# Nanobody variants against a WYL domain-containing protein from Paenibacillus

Target sequence: MSVKELEKLIGQVIEIIYEDKSGNITQRRVEVHGIKGGLLRATCLTTGGPRVFRTANILAWRQAKARYAG

Starting nanobody, numbered sequentially like the target rather than by an antibody scheme: EVKLVESGGGLVQPGGSLRLSCAASGFTFSSYIMAWYRQTPGKQRDLVADIFPDGDTFYGDSVKGRFTISRDNTKNTVYLQMNSLKPEDTAVYYCTASPLDEGGGEDEYPSWGQGTQVTVSS

Every structure and binding outcome here was computed, not measured.

## CDR3 and the CDR2 contact with target R41

The CDR3 mutations S98Y and E106I were predicted to leave binding about the same. Binder S98 had packed on target P50 and hydrogen-bonded to its backbone; tyrosine gave up that bond but added packing on target V52, possibly an even trade. I106 only grazed target R28. The starting design remained the incumbent, the best so far and the parent of the next variant.

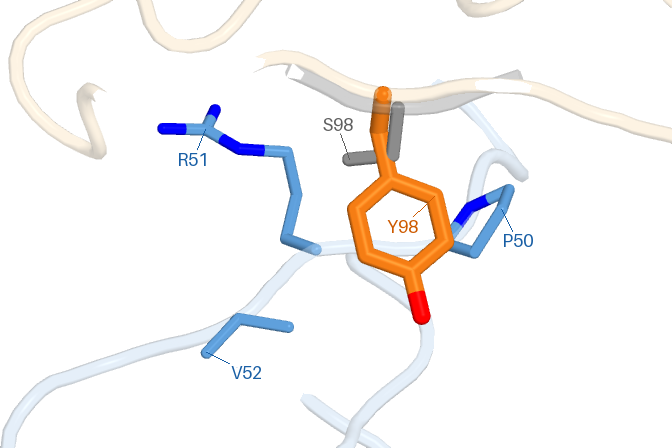
S98Y beside target P50, R51 and V52, with the old side chain gray, the new one orange and target residues blue. These views use one predicted model apiece and draw its polar contacts as dashes; the text counts only contacts that most of the models share.

E106R alone also made little difference to predicted binding. The glutamate had no steady partner, and the variant could not be placed confidently, so contacts offered no explanation.

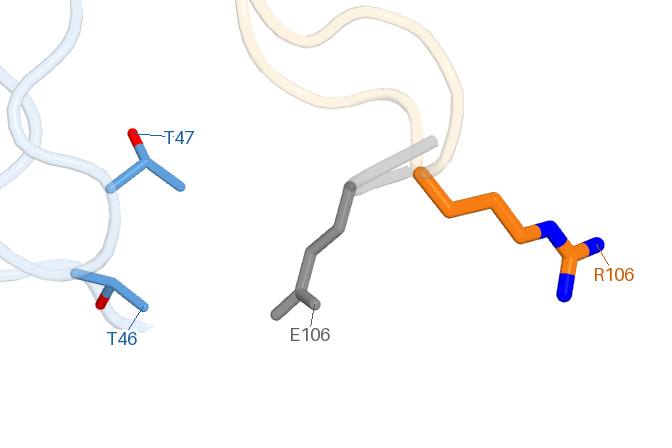
E106R beside target T46 and T47.

With F52L in CDR2 and G105P in CDR3, the nanobody was predicted to bind far better. Leucine packed on target R41 as phenylalanine had, and position 105 still lacked a steady contact. Elsewhere, binder I33 and Q44 gained packing on target R51 and R67, respectively, and the binder's T57 backbone bonded to target K36. A smaller side chain may have let CDR2 settle, or proline may have stiffened CDR3, but neither was tested alone. This variant became the incumbent.

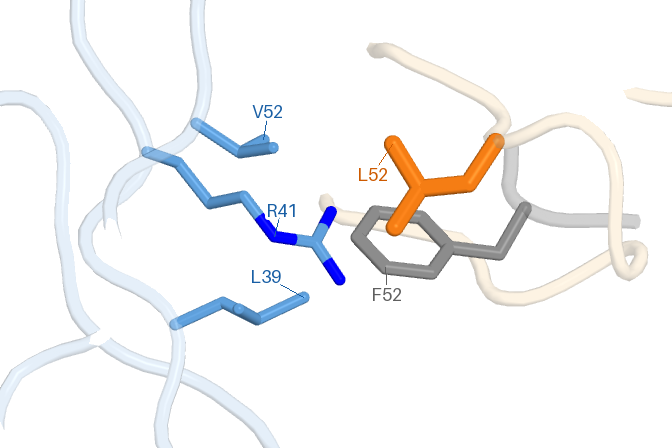
F52L beside target L39, R41 and V52.

## The surface around target K36, R41 and P50

Combining D50N in CDR2 with T96Y in CDR3 gave a variant predicted to bind far worse. D50 had formed a salt bridge with target R41, and T96 had rested on target P50. No reliable pose emerged, so lost charge and crowding were only plausible causes.

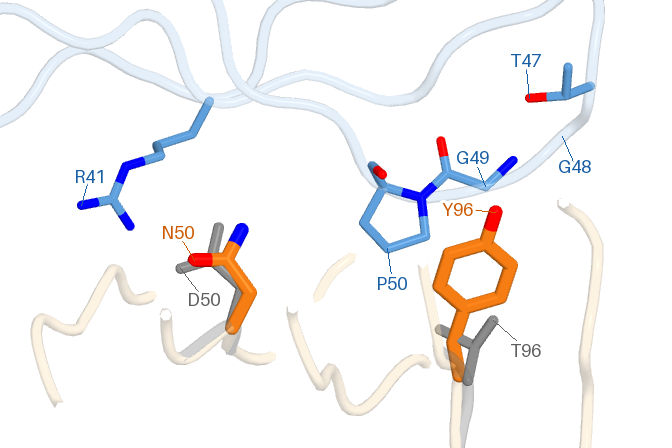
T96Y and D50N laid onto the earlier design's pose, with target R41, T47, G48, G49 and P50.

The CDR2 pair D50W and T57D was predicted to bind worse. Tryptophan spread across target H33, R41, A42 and P50 but could not keep the salt bridge. The backbone bond from position 57 moved from target K36 to R41, and binder L52 lost its packing there. Broader contact apparently did not make up for disturbing the arginine's partners.

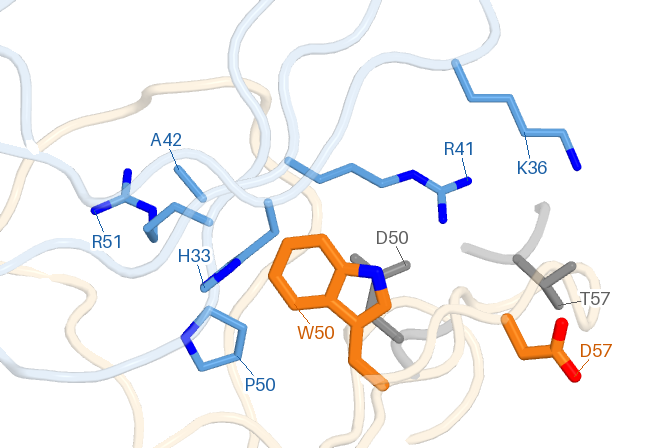
D50W and T57D beside target H33, K36, R41, A42, P50 and R51.

I33W in CDR1 and D56W in CDR2 made predicted binding far worse. W33 kept the isoleucine's contacts with target P50, R51 and V52 and added R41, while W56 exchanged salt bridges to target K36 and R41 for packing on K36. The pose shifted, perhaps through added bulk, lost charge or both.

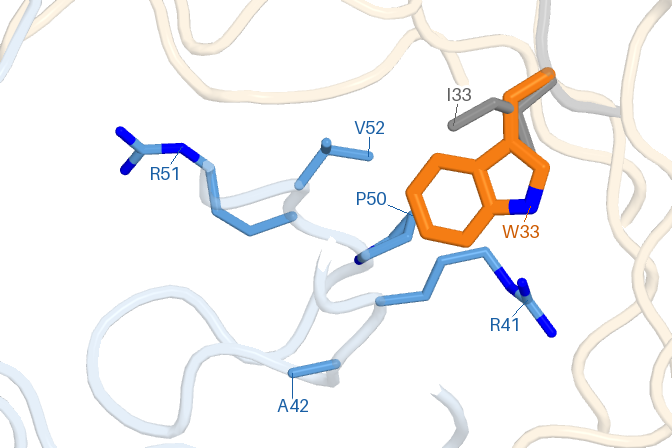
I33W with target R41, A42, P50, R51 and V52, the old binder laid onto the new pose.

## CDR3 near target T47 and D20

D107Y in CDR3 was predicted to bind about as well as the incumbent. The aspartate had no steady contact in this design, and the tyrosine merely brushed target T47 and R51.

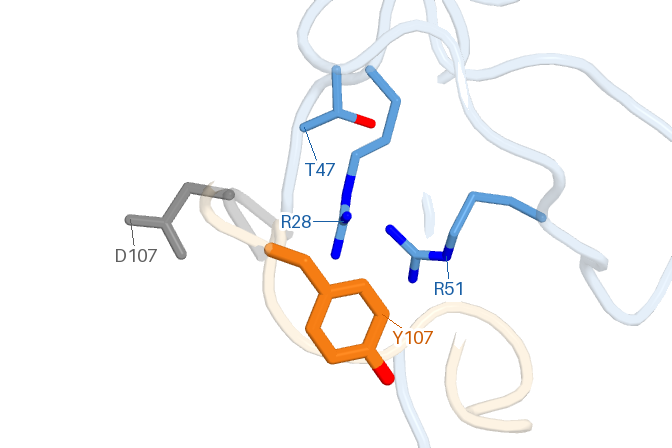
D107Y beside target R28, T47 and R51.

G103H, in the same loop, left predicted binding essentially unchanged. Glycine had skimmed target D20, K21 and S22; histidine packed on K21, a contact that seemed to add little.

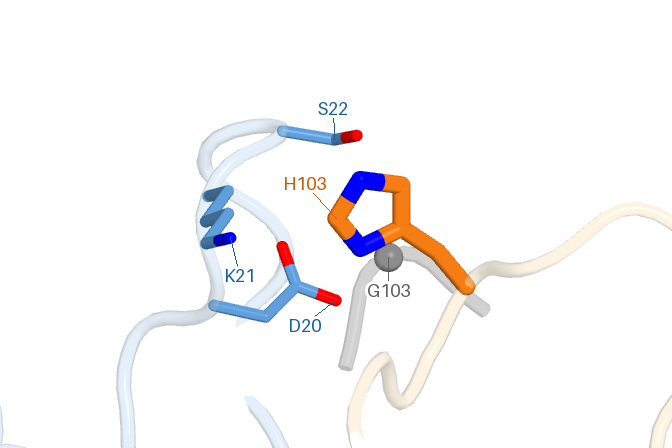
G103H beside target D20, K21 and S22.

A variant carrying D56Q and G103Y was predicted to bind worse. Tyrosine packed on target D20, but neutral glutamine lost both salt bridges and hardly reached target R41. Binder I33, Q44 and D50 also lost some packing. As with D56W, removing the charge was a likely cause, though not an isolated one.

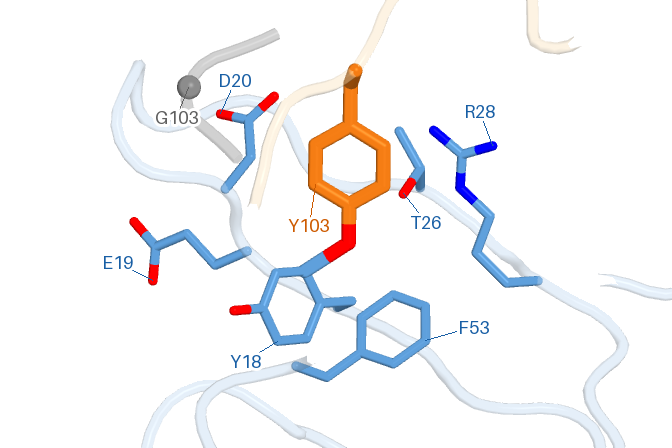
G103Y with target Y18, E19, D20, T26, R28 and F53, the old binder laid onto the new pose.

## The base of CDR3 on target P50

On its own, T96L was predicted to bind worse. Both side chains packed on target P50, so the contacts did not explain the difference. The site may suit a compact residue, which would also fit the variant containing T96Y.

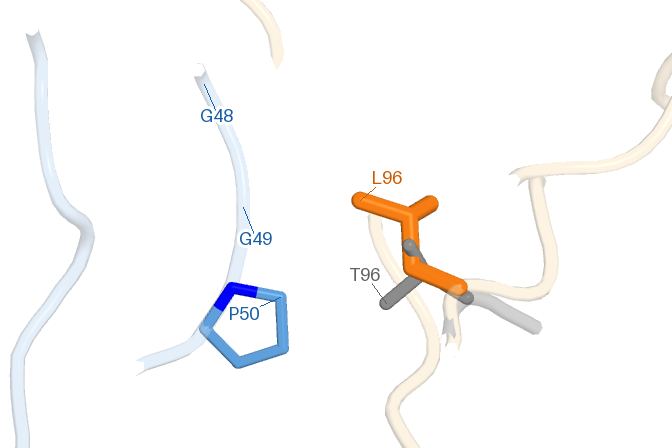
T96L beside target G48, G49 and P50.

Predicted binding also worsened with S98L and P105D. Leucine stayed against target P50 without the serine's hydrogen bond, while D105 gained a salt bridge to target R28. The pose moved, and binder I33 and A35 came off target P50. The new charge pair apparently could not offset those losses or the removal of proline.

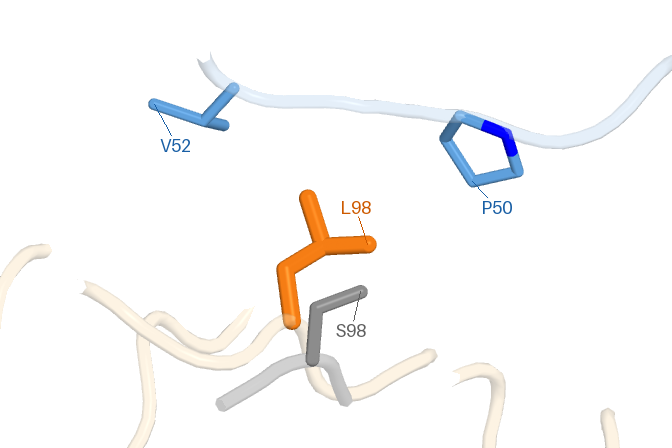
S98L with target P50 and V52, the old binder laid onto the new pose.

## The flanks of CDR2 and the acidic stretch of CDR3

D54N in CDR2 together with E108L in CDR3 was predicted to bind much like the incumbent. Position 54 had no steady partner either way. E108 had grazed target T47, whereas leucine packed on target R51. CDR3 gained backbone hydrogen bonds and binder D50 lost packing on target R41, with no net benefit.

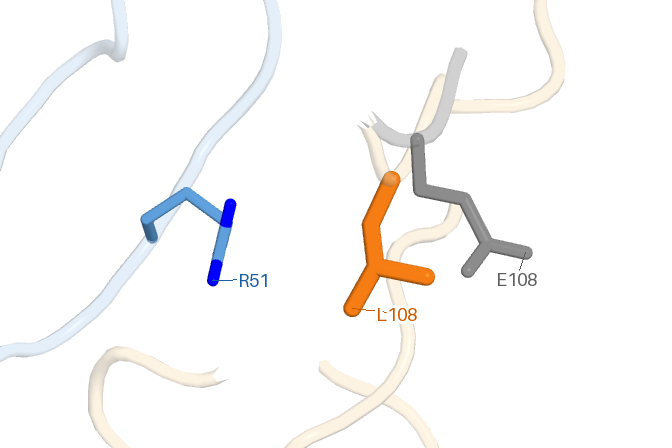
E108L beside target R51.

E106V produced no clear change in predicted binding. In this incumbent, E106 formed a salt bridge with target R28. Valine packed on target T47 instead, and the binder's G104 backbone bonded to target R28, perhaps compensating.

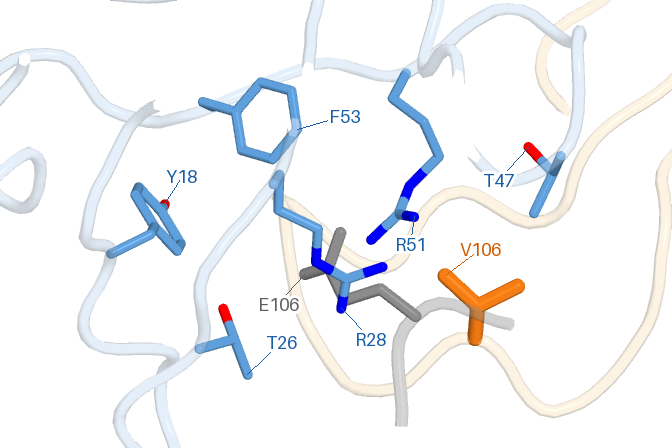
E106V beside target Y18, T26, R28, T47, R51 and F53.

With F58D in CDR2 and G103R in CDR3, the design was predicted to bind worse. The phenyl ring had covered target H33, G34 and R41, which the short aspartate scarcely reached, and R103 only brushed target D20. The binder's T57 backbone also lost its bond to target K36. Loss of aromatic packing seemed the likelier cause, although the mutations were not separated.

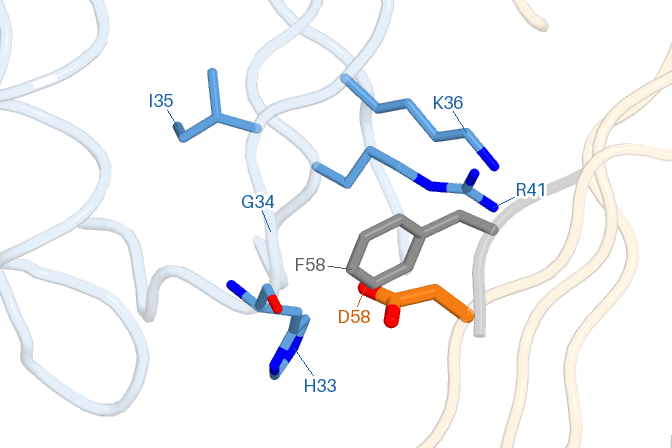
F58D beside target H33, G34, I35, K36 and R41.

T57Y paired with E106R was predicted to bind better. Y57 kept the backbone bond to target K36, while position 106 exchanged its salt bridge with target R28 for a backbone bond to target R51. Both new residues bonded through their backbones, so the side chains may have acted indirectly, through loop shape. Both were carried forward in the new incumbent.

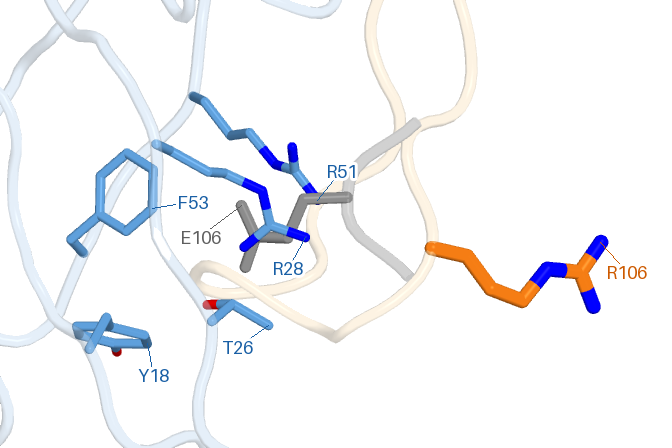
E106R beside target Y18, T26, R28, R51 and F53.

Y57T and D107E together made predicted binding worse. The restored threonine lost the backbone bond to target K36. D107 by now formed salt bridges with target R28 and R51 and packed on target T46 and T47; the longer glutamate kept the bridges but not the packing. Either loss could have mattered.

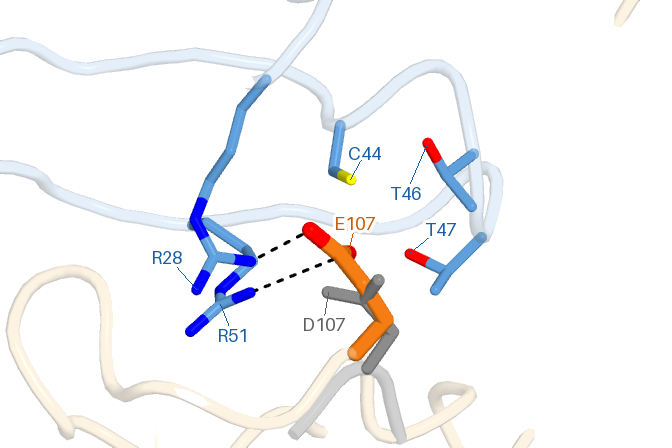
D107E beside target R28, C44, T46, T47 and R51.

## Target K36 and the strand from P50 to V52

The variant with Y57W and S98R was predicted to bind on a par with the incumbent. W57 kept the backbone bond to target K36 and added packing there. R98 lost the serine's bond to target P50 but bonded to target T47 and the G48 backbone, while lying near the like charge of target R51. Gains and penalties may have cancelled.

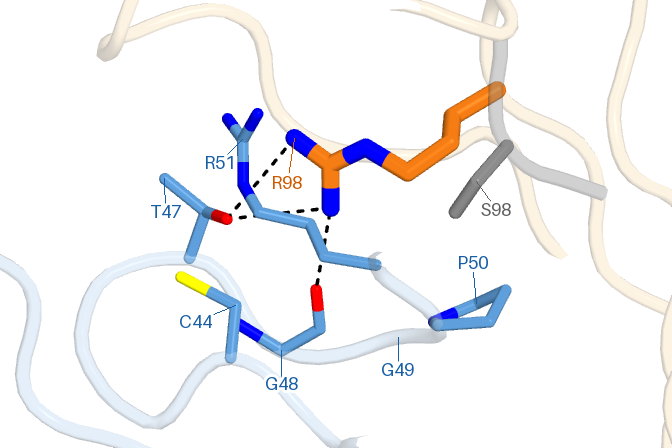
S98R beside target C44, T47, G48, G49, P50 and R51.

Y57F with S98M was predicted to bind worse. F57 preserved the backbone bond to target K36, and methionine packed on target P50 and R51 without replacing the serine's hydrogen bond. Together with the S98L variant, this suggested that a purely nonpolar side chain suited position 98 poorly.

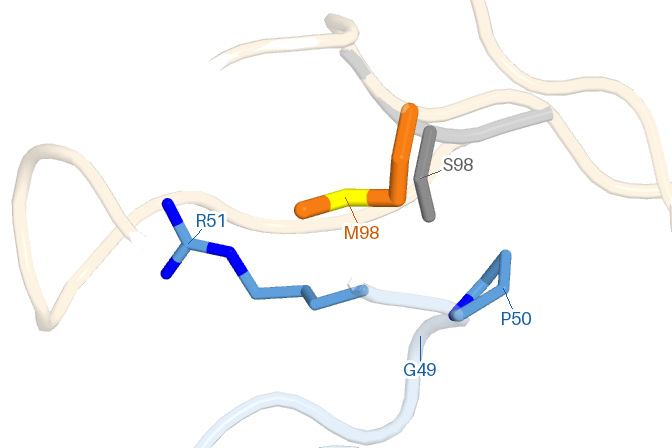
S98M beside target G49, P50 and R51.

The single CDR3 mutation L100Y was predicted to bind better. Leucine had only just reached target V52, whereas tyrosine packed against it, and binder D56 gained packing on target K36. The larger ring probably covered the hydrophobic valine more fully. The mutation was kept.

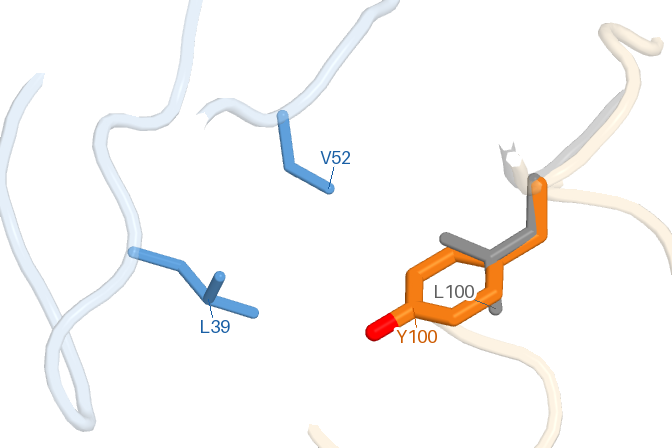
L100Y beside target L39 and V52.

## The whole interface

The best design overall carried F52L, T57Y, L100Y, G105P and E106R. Its interface was modelled with confidence, and it was predicted to bind far better than the start.

Final sequence: EVKLVESGGGLVQPGGSLRLSCAASGFTFSSYIMAWYRQTPGKQRDLVADILPDGDYFYGDSVKGRFTISRDNTKNTVYLQMNSLKPEDTAVYYCTASPYDEGGPRDEYPSWGQGTQVTVSS

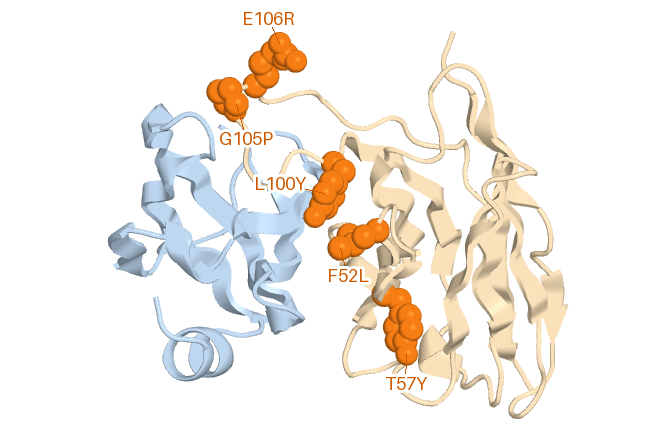
The final complex, with the target pale blue, the binder pale orange and side chains that differ from the start as orange spheres.

The predictions favored a binder that met the target's basic residues with acidic ones: D50 and D56 against target R41 and K36, D107 against target R28 and R51, and E102 against target R54. They also favored aromatic rings at binder position 58, over target H33 and G34, and at position 100, on target V52. Y100 was the only gain traced to one mutation; L52 with P105, and Y57 with R106, were supported as pairs.

Around target P50, the preferred binder residues were the modestly sized I33, T96 and S98. Position 98 appeared to tolerate larger side chains if they had a polar group.

The predictions argued against leucine at binder position 96 and, on the evidence of paired mutations, against removing the charge at 50 or 56, placing tryptophan at 33, losing the ring at 58 or making 98 nonpolar. Extra side-chain packing from positions 103, 106 or 108 was not enough to improve predicted binding.